# Designing an antibody against an archaeal helix-turn-helix protein

The target is a helix-turn-helix domain-containing protein from a Nitrososphaeria archaeon.

Target sequence: MQLPSEIEARYVLPALRALVAKKLVLEKGYTQEKAAKAVGVTQAAISNYIRGVRGFRTYWENNPIVLKYVDKIVELIVSKSDPKEITKEFNQMLTELRRAGVLCRLHRNVEPFVDTSECNICFE

Starting antibody Fv, with heavy (H:) and light (L:) chains each numbered sequentially: VH: EVQLVESGGGLVQPGGSLRLSCAASGFTNSFIGSHWVRQAPGKGLEWVAYIYSRADAASYADSVKGRFTISADTSKNTAYLQMNSLRAEDTAVYYCARRSMREQPYFGLGLAYWGQGTLVTVSS VL: DIQMTQSPSSLSASVGDRVTITCRASQSIDIDVAWYQQKPGKAPKLLIYSDNKLASGVPSRFSGSRSGTDFTLTISSLQPEDFATYYCQQEGISVQLTFGQGTKVEIK

Predicted starting complex, target first:
């Protein structure tokens, strides 16, 4: 069974960084190169996220917690805010996604033999 | 022991406003998320709104977006639905419902807790 | 975005009959389905969560199952107290919920 932090590092953070980059490109006029640099991903990661199956994008883009934090992070990046403030918002987003059970649903998809519907590890 | 109690329903003219309350008691965890679900007379259930109180993150059905605002006061363990620009088609019994983030696993639990509902009538 | 098409809209059955109600999701995205019972003038009551898990205090004659995008509620031996309207409900990560249109079960 993978740890919550391993799931976050491998599956969650790359998707959330790509989503921030996507919003910088589509809503704030960034090039893919500039957005990739701003969030610490490759241009390929942004393109893969945009070209990925619609269900995967809907998974993140329709969650109200994700939207709230991603929009805030986008504004912090655009306003050239202190990198520590951007990091703080990413960390807080991960905390709230754990508490809301978002991680547990993703974990079930990654390790389908684990019944996360009865797991409390992420809610402490 | 566990209770959800709605209040604030009544008769209002089209274009008017009402504020519904959902007071929660008997829950063992902090107030995390609440749903509003409505049922027009003789009709089925319709989801209206959700709030994740820790992040003040809200989501709305398209039919109410821009007119309704969900909020929460965690110190009172109470969720609110501010309904503006009311229309005849908003006439319904409004239920608050909760998916608890208790010691039990979170996602996939359905709406285990429901209030008894409060009637909103929008009529001239 | 996910629509839940529930069928039938109503049915009549006798005490002791096996009753089956179906919901079809419009997409095969990873969702969980819950089932609710509602009696006239009352709030809905959760019967089944996570497709097939029985809610606390619900009789074992109720069961849920899934096959692809088709979700089924079964009452193995209908009782007089099972006269009600039944709703399916999907939940995904967006926390935006969608209910089926309902199935009214009438006891002959």
């Amino acid at each position: 069974m993978q740890l919550p932090s391993e799931i976050e590092a491998r599956y969650v953070l790359p998707a959330l960084r790509a989503l921030v980059a996507k919003k910088l490109v589509l809503e704030k006029g960034y090039t893919q190169e500039k957005a990739a640099k701003a969030v610490g991903v490759t241009q390929a990661a942004i393109s893969n996220y945009i070209r990925g199956v619609r269900g995967f994008r809907t998974y993140w883009e329709n969650n109200p917690i994700v939207l709230k934090y991603v929009d805030k992070i986008v504004e912090l990046i655009v306003s050239k805010s202190d990198p520590k403030e951007i990091t703080k918002e990413f960390n807080q987003m991960l905390t709230e996604l754990r508490r809301a059970g978002v991680l547990c649903r993703l974990h079930r998809n990654v390790e389908p033999f684990v019944d996360t519907s009865e797991c409390n590890i992420c809610f402490e | 022991e566990v209770q959800l109690v709605e209040s604030g329903g009544g008769l209002v003219q089209p274009g008017g406003s009402l504020r519904l309350s959902c007071a929660a008691s008997g829950f063992t965890n902090s107030f995390i998320g609440s749903h509003w679900v409505r049922q027009a007379p003789g009709k089925g259930l319709e989801w209206v709104a959700y709030i994740y109180s820790r992040a003040d993150a809200a989501s709305y059905a398209d039919s109410v977006k821009g007119r309704f605002t969900i909020s929460a006061d965690t110190s009172k363990n109470t969720a609110y639905l501010q309904m503006n620009s009311l229309r005849a088609e908003d006439t319904a019994v409004y239920y608050c419902a909760r998916r608890s983030m208790r010691e039990q696993p979170y996602f996939g639990l359905g709406l285990a807790y429901w209030g008894q509902g409060t009637l909103v009538t929008v009529s001239s | 975005d996910i629509q839940m098409t529930q069928s039938p809209s109503s049915l009549s059955a006798s005490v002791g009959d096996r009753v089956t109600i179906t919901c079809r999701a419009s997409q095969s995205i990873d969702i969980d389905v819950a089932w609710y019972q509602q009696k006239p003038g009352k709030a809905p009551k959760l019967l089944i969560y996570s497709d097939n898990k029985l809610a606390s205090g619900v009789p074992s004659r109720f069961s849920g199952s899934r096959s692809g995008t088709d979700f089924t509620l079964t009452i193995s031996s209908l009782q007089p107290e099972d006269f009600a309207t039944y709703y399916c409900q999907q939940e995904g990560i967006s926390v935006q919920l969608t209910f089926g249109q309902g199935t009214k079960v009438e006891i002959k």

Nothing here was measured experimentally; all structures and binding effects are computational predictions.

## Step 1: H:Y50K/H:A57I

Problem: What happens when H:Y50K/H:A57I puts a lysine and an isoleucine into CDR-H2?

Solution: Predicted binding is much weaker, and the starting design remains the incumbent, the best so far. H:Tyr50 rests against target Pro64, and H:Ala57 against Pro64 and Ile65. The variant cannot be placed reliably, so its contacts are unknown. This nonpolar patch may reject the charge, the added bulk or both.

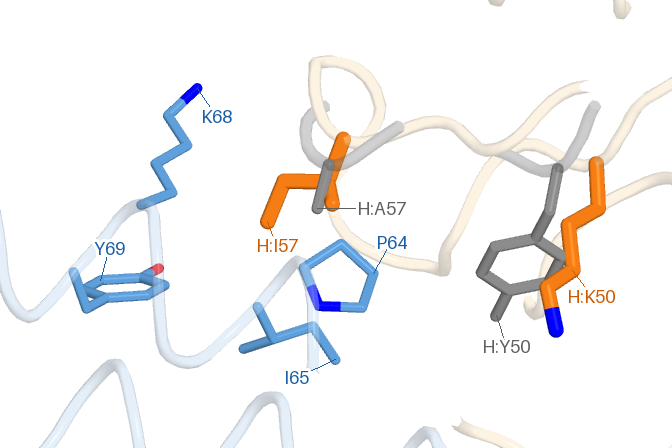
H:Y50K/H:A57I near target Pro64, Ile65, Lys68 and Tyr69, with old side chains gray, new ones orange and target residues blue. In every panel, a dashed line is a polar contact in that particular model; some don't hold up in repeat predictions, and the text doesn't count them.

## Step 2: H:A57G/L:G92R/L:S94R

Problem: How does H:A57G/L:G92R/L:S94R fare, trimming CDR-H2 and adding arginines to CDR-L3?

Solution: It is expected to hurt badly, so the incumbent stays. H:Ala57 loses the methyl group facing target Pro64 and Ile65. Long cationic side chains replace L:Gly92, which grazes target Arg105, and L:Ser94, which meets target Asn62. Repulsion or crowding is plausible, but no dependable complex emerges to show either.

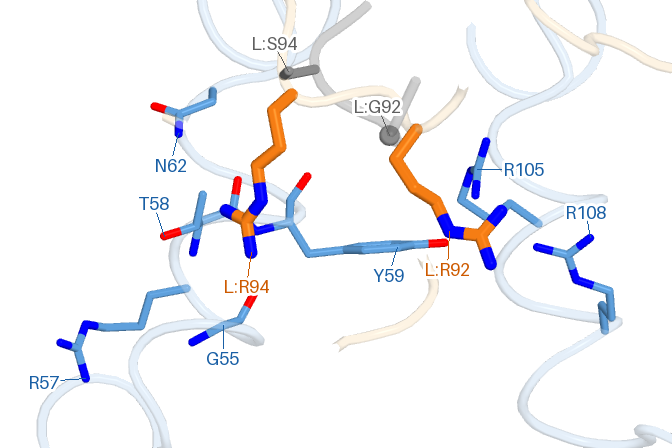
L:G92R/L:S94R overlaid on the earlier pose, near target Arg57, Tyr59, Asn62, Arg105 and Arg108.

## Step 3: H:A58L/H:F107L/L:D30E

Problem: What does H:A58L/H:F107L/L:D30E do across CDR-H2, CDR-H3 and CDR-L1?

Solution: The modelled interaction gets weaker, and the mutations are dropped. H:Phe107 lies against target Cys104, Arg105, Arg108, Thr116 and Ser117; in a shifted pose, leucine meets Gly101 and Phe123 instead. L:Glu30 touches target Asn109 but lacks the aspartate's hydrogen bond to it and salt bridge to Arg108. H:Leu58, like the alanine, only brushes target Pro64. Elsewhere, H:Tyr52 loses its bond to the target Glu96 side chain. Even chemically modest changes can rearrange an interface.

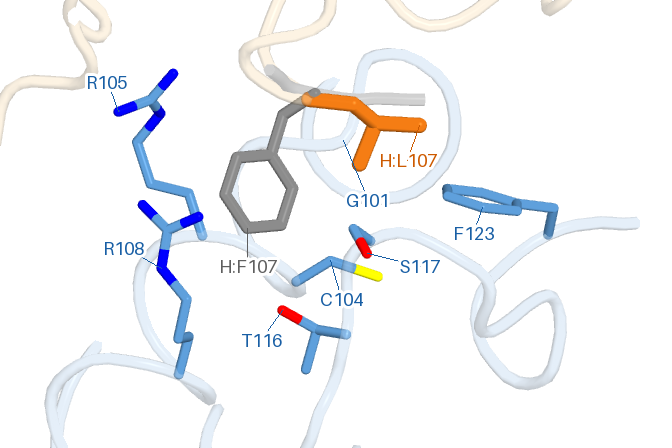
H:F107L with target Gly101, Cys104, Arg105, Arg108, Ser117 and Phe123.

## Step 4: H:Y52H/H:R102I

Problem: Does H:Y52H/H:R102I, with a smaller ring in CDR-H2 and one charge fewer in CDR-H3, help or hurt?

Solution: The pair is predicted to be very harmful and is discarded. H:Tyr52 sits among target Ile65, Glu96 and Ala100, hydrogen bonding to the backbone and side chain of Glu96. H:Arg102 has no lasting contact, making the tyrosine the likelier loss, although the variant gives no trustworthy pose and the mutations are not separated.

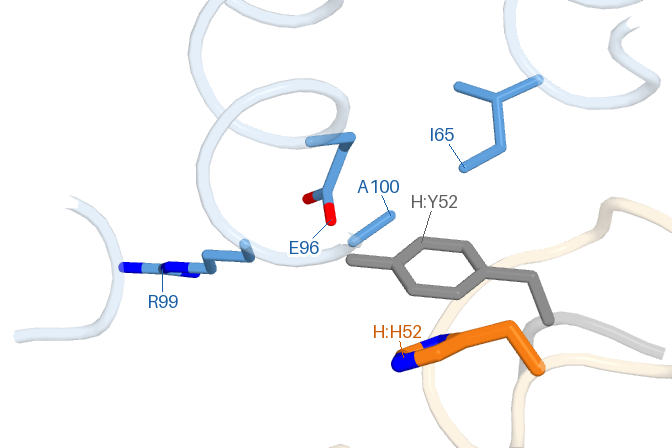
H:Y52H overlaid on the earlier pose, beside target Ile65, Glu96, Arg99 and Ala100.

## Step 5: H:A55V/L:I93V

Problem: What follows when H:A55V/L:I93V enlarges a CDR-H2 side chain and shortens one in CDR-L3?

Solution: Predicted binding is stronger, and this becomes the incumbent. H:Val55 keeps the backbone hydrogen bond to target Lys68 and the contact with Tyr69, and now also reaches Glu96. L:Val93 still leans on target Tyr59. Fuller packing at H:Val55 may explain the gain, though neither mutation is tested alone. It comes despite H:Asp56 losing its salt bridge to target Lys68.

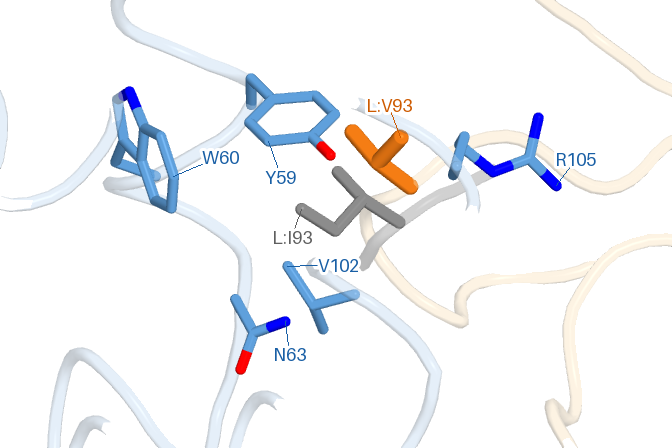
L:I93V with target Tyr59, Trp60, Asn63, Val102 and Arg105.

## Step 6: L:S94N

Problem: What is the effect of L:S94N, which exchanges a hydroxyl for an amide in CDR-L3?

Solution: Predicted binding is about the same, so serine stays. Both small polar residues lie against target Asn62, and the amide finds no new partner.

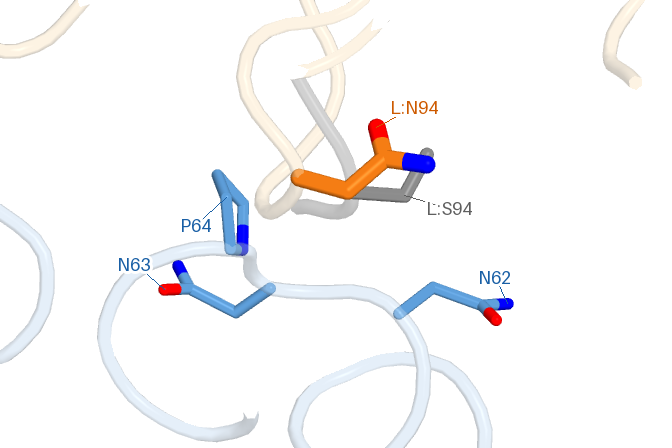
L:S94N beside target Asn62, Asn63 and Pro64.

## Step 7: H:Y106N/L:E91S/L:V95F

Problem: H:Y106N/L:E91S/L:V95F takes a ring from CDR-H3, while CDR-L3 gives up a charge and receives a ring. What is the net result?

Solution: The combination is expected to help and is carried forward. The pose shifts. Whereas H:Tyr106 touches target Ala100, H:Asn106 meets Glu118 and hydrogen bonds to Asn120 and the Cys119 backbone. L:Val95 touches target Pro64, but L:Phe95 covers Ala100 and Val102. L:Ser91 gives up the glutamate's glancing contact with target Arg105.

An amide on a polar loop and a ring on a nonpolar helix surface seem well matched, though the credit cannot be divided. Elsewhere, H:Arg99 gains a hydrogen bond to the target Ala100 backbone, and L:Asp30 loses its salt bridge to target Arg108.

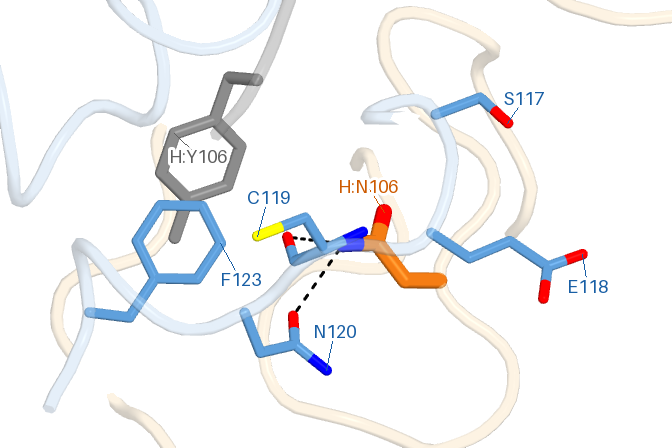
H:Y106N near target Glu118, Cys119 and Asn120, with the old binder overlaid on the new pose.

## Step 8: L:S94N

Problem: How does L:S94N behave now that its neighbour is L:Phe95?

Solution: It is predicted to be harmless but of no clear benefit, and the incumbent stands. Asparagine keeps the contact with target Asn62 and adds Asn63. Elsewhere, target Arg108 trades a salt bridge with L:Asp51 for a hydrogen bond with L:Ser50, so gains and losses may cancel.

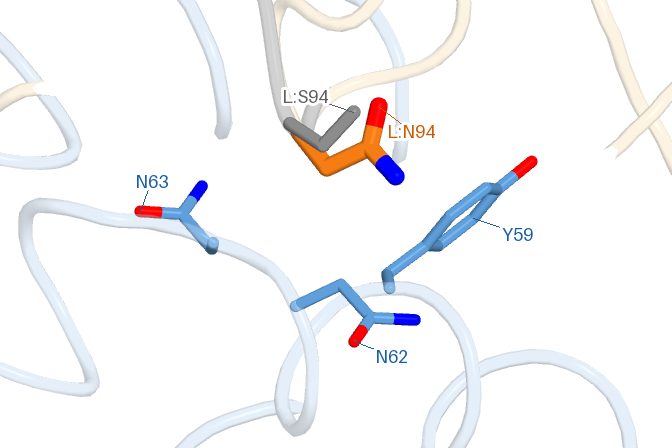
L:S94N with target Tyr59, Asn62 and Asn63.

## Step 9: H:G33H/H:R99D

Problem: What comes of H:G33H/H:R99D, which adds a side chain in CDR-H1 and reverses a charge in CDR-H3?

Solution: The modelled interaction gets much weaker, and neither mutation is kept. H:Asp99 cannot donate the hydrogen bond that arginine gives to the target Ala100 backbone. H:His33, like the glycine, makes no stable contact. H:Tyr50 also leaves target Pro64 and H:Tyr52 loses its bonds to target Glu96, suggesting that the disturbance spreads into CDR-H2.

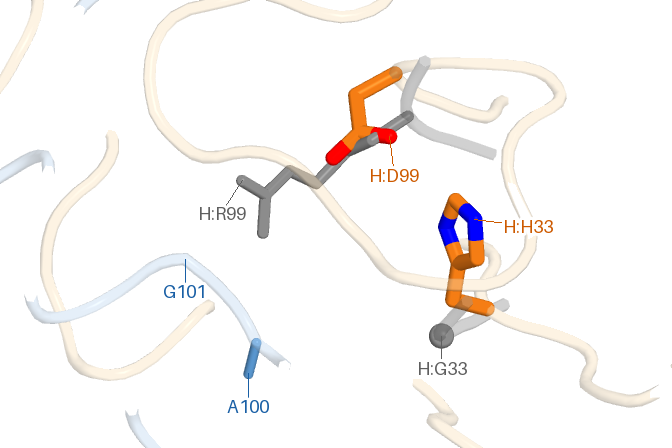
H:G33H/H:R99D near target Ala100 and Gly101.

## Step 10: H:Y52R

Problem: How does a flexible, positive side chain compare with an aromatic one when H:Y52R is made alone in CDR-H2?

Solution: Predicted binding is far weaker, so tyrosine stays. Arginine could in principle pair with target Glu96, but the variant has no credible docked arrangement. The site probably needs tyrosine's combination of a ring against target Ile65 and Ala100 and hydrogen bonding to Glu96. Nearby target Arg99 may also repel a positive charge.

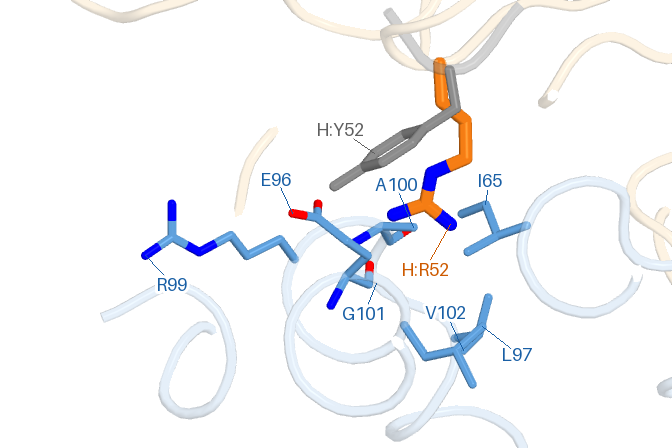
H:Y52R overlaid on the earlier pose, among target Ile65, Glu96, Arg99 and Ala100.

## Step 11: L:G92D

Problem: What happens when L:G92D replaces a flexible CDR-L3 glycine with an acid?

Solution: This mutation is predicted to be helpful and joins the incumbent. Glycine has no persistent contact here, whereas L:Asp92 rests on target Tyr59. CDR-L1 engages too: L:Ile29 meets target Arg57, and L:Asp30 forms a salt bridge with Arg57 and a hydrogen bond with Tyr59. Part of the benefit may therefore be indirect, since the new aspartate forms no salt bridge itself.

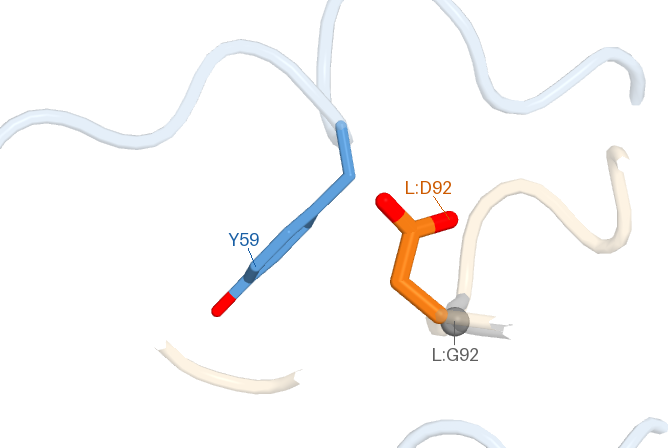
L:G92D beside target Tyr59.

## Step 12: H:R99H/H:F107W/L:S94D

Problem: How does H:R99H/H:F107W/L:S94D fare, with different rings in CDR-H3 and another acid in CDR-L3?

Solution: It is expected to hurt, leaving the incumbent in place. H:Phe107 by now only skims target Ser117, while tryptophan contacts Ala100, Gly101, Val102 and Arg105 in a shifted pose. However, H:His99 lacks the bond to the target Ala100 backbone, L:Asp94 keeps target Asn62 but loses Tyr59, and H:Tyr50 parts from target Pro64. The new packing apparently fails to repay these losses.

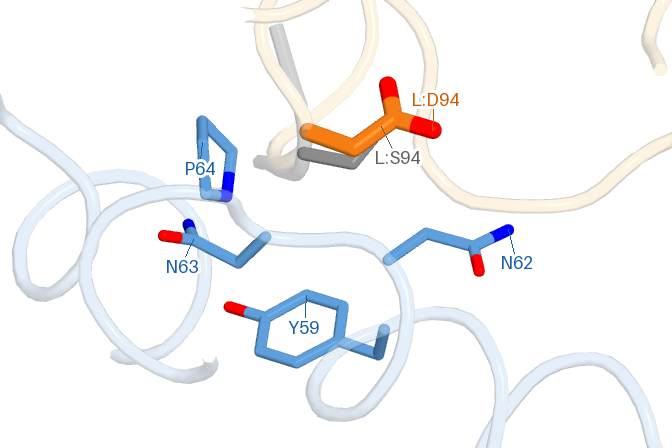
L:S94D with target Tyr59, Asn62, Asn63 and Pro64.

## Step 13: H:S59D/H:N106V

Problem: What does H:S59D/H:N106V do by placing an acid in CDR-H2 and a nonpolar residue in CDR-H3?

Solution: The modelled interaction gets weaker, and the pair is set aside. H:Asp59 touches target Pro64 as serine does. H:Val106 contacts target Glu118 and Phe123, but the asparagine's hydrogen bonds to Cys119 and Asn120 are gone. Their loss is a likely cause, though the charge beside the proline could contribute.

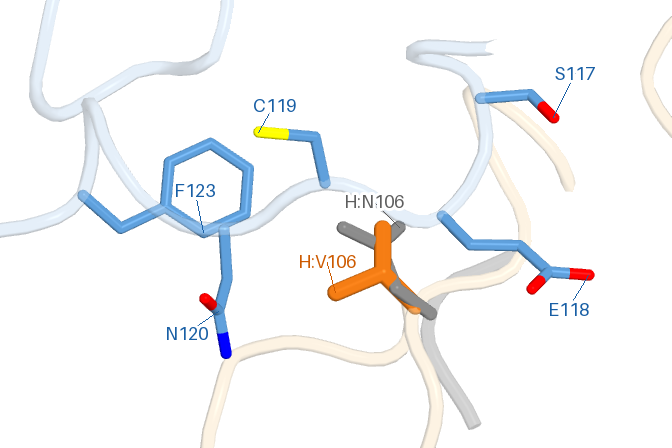
H:N106V near target Glu118, Cys119, Asn120 and Phe123.

## Step 14: H:Y52S/L:D32N

Problem: What results when H:Y52S/L:D32N keeps a hydroxyl on a smaller CDR-H2 residue and neutralizes a CDR-L1 acid?

Solution: Predicted binding is much weaker, and the incumbent holds. H:Ser52 touches target Ile65 but no longer reaches Glu96 or Ala100. L:Asn32 hydrogen bonds to target Arg105, in place of the aspartate's salt bridges to Arg105 and Arg108. Both reach and charge plausibly matter.

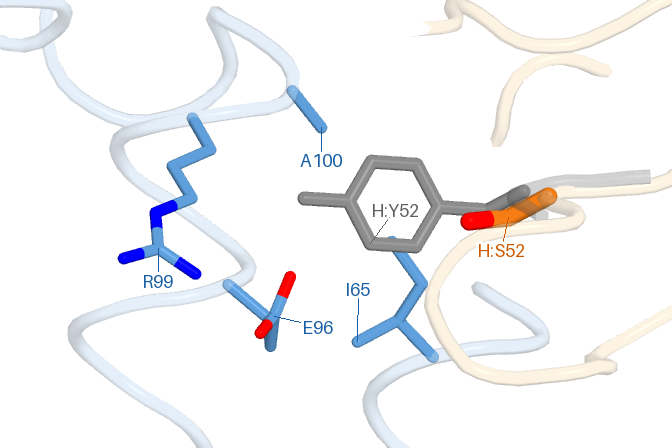
H:Y52S with target Ile65, Glu96, Arg99 and Ala100.

## The final design and what the target wants

The best design is the incumbent from step 11, carrying H:A55V/H:Y106N/L:E91S/L:G92D/L:I93V/L:V95F. Its predicted binding is much stronger than that of the starting design, and its interface is modelled with confidence.

Final sequences: VH: EVQLVESGGGLVQPGGSLRLSCAASGFTNSFIGSHWVRQAPGKGLEWVAYIYSRVDAASYADSVKGRFTISADTSKNTAYLQMNSLRAEDTAVYYCARRSMREQPNFGLGLAYWGQGTLVTVSS VL: DIQMTQSPSSLSASVGDRVTITCRASQSIDIDVAWYQQKPGKAPKLLIYSDNKLASGVPSRFSGSRSGTDFTLTISSLQPEDFATYYCQQSDVSFQLTFGQGTKVEIK

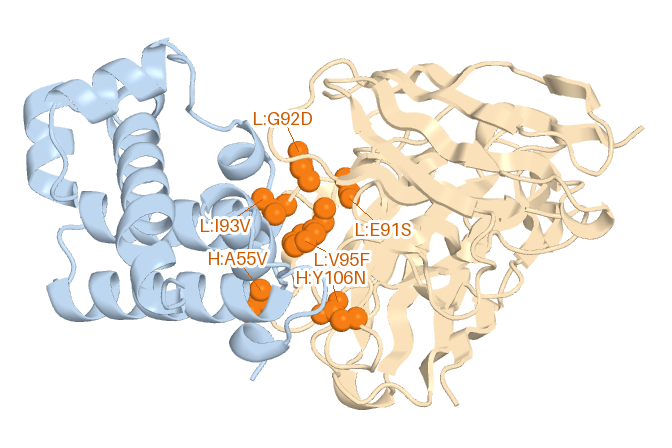
The final complex, with the target pale blue, the binder pale orange and side chains that differ from the start as orange spheres.

On the target's helices, the predictions favor aromatic and compact nonpolar side chains. The clearest case is H:Tyr52, which lies against target Ile65 and Ala100 while bonding to Glu96. Combined mutations also support H:Tyr50 and H:Ala57 at target Pro64, H:Val55 at target Tyr69 and Glu96, and L:Phe95 at target Ala100 and Val102.

In CDR-H3 they favor hydrogen bond donors, again on evidence from combinations: H:Arg99 for the target Ala100 backbone and H:Asn106 for target Cys119 and Asn120. In the light chain they favor well-placed aspartates, with L:Asp92 on target Tyr59, L:Asp30 facing target Arg57, and L:Asp32 facing target Arg105 and Arg108. L:Ser94 tolerates asparagine.

The predictions argue against replacing H:Tyr52 and, less directly, against adding arginines to CDR-L3, neutralizing L:Asp32, removing the CDR-H3 donors, or gaining local packing at the cost of the CDR-H2 contacts.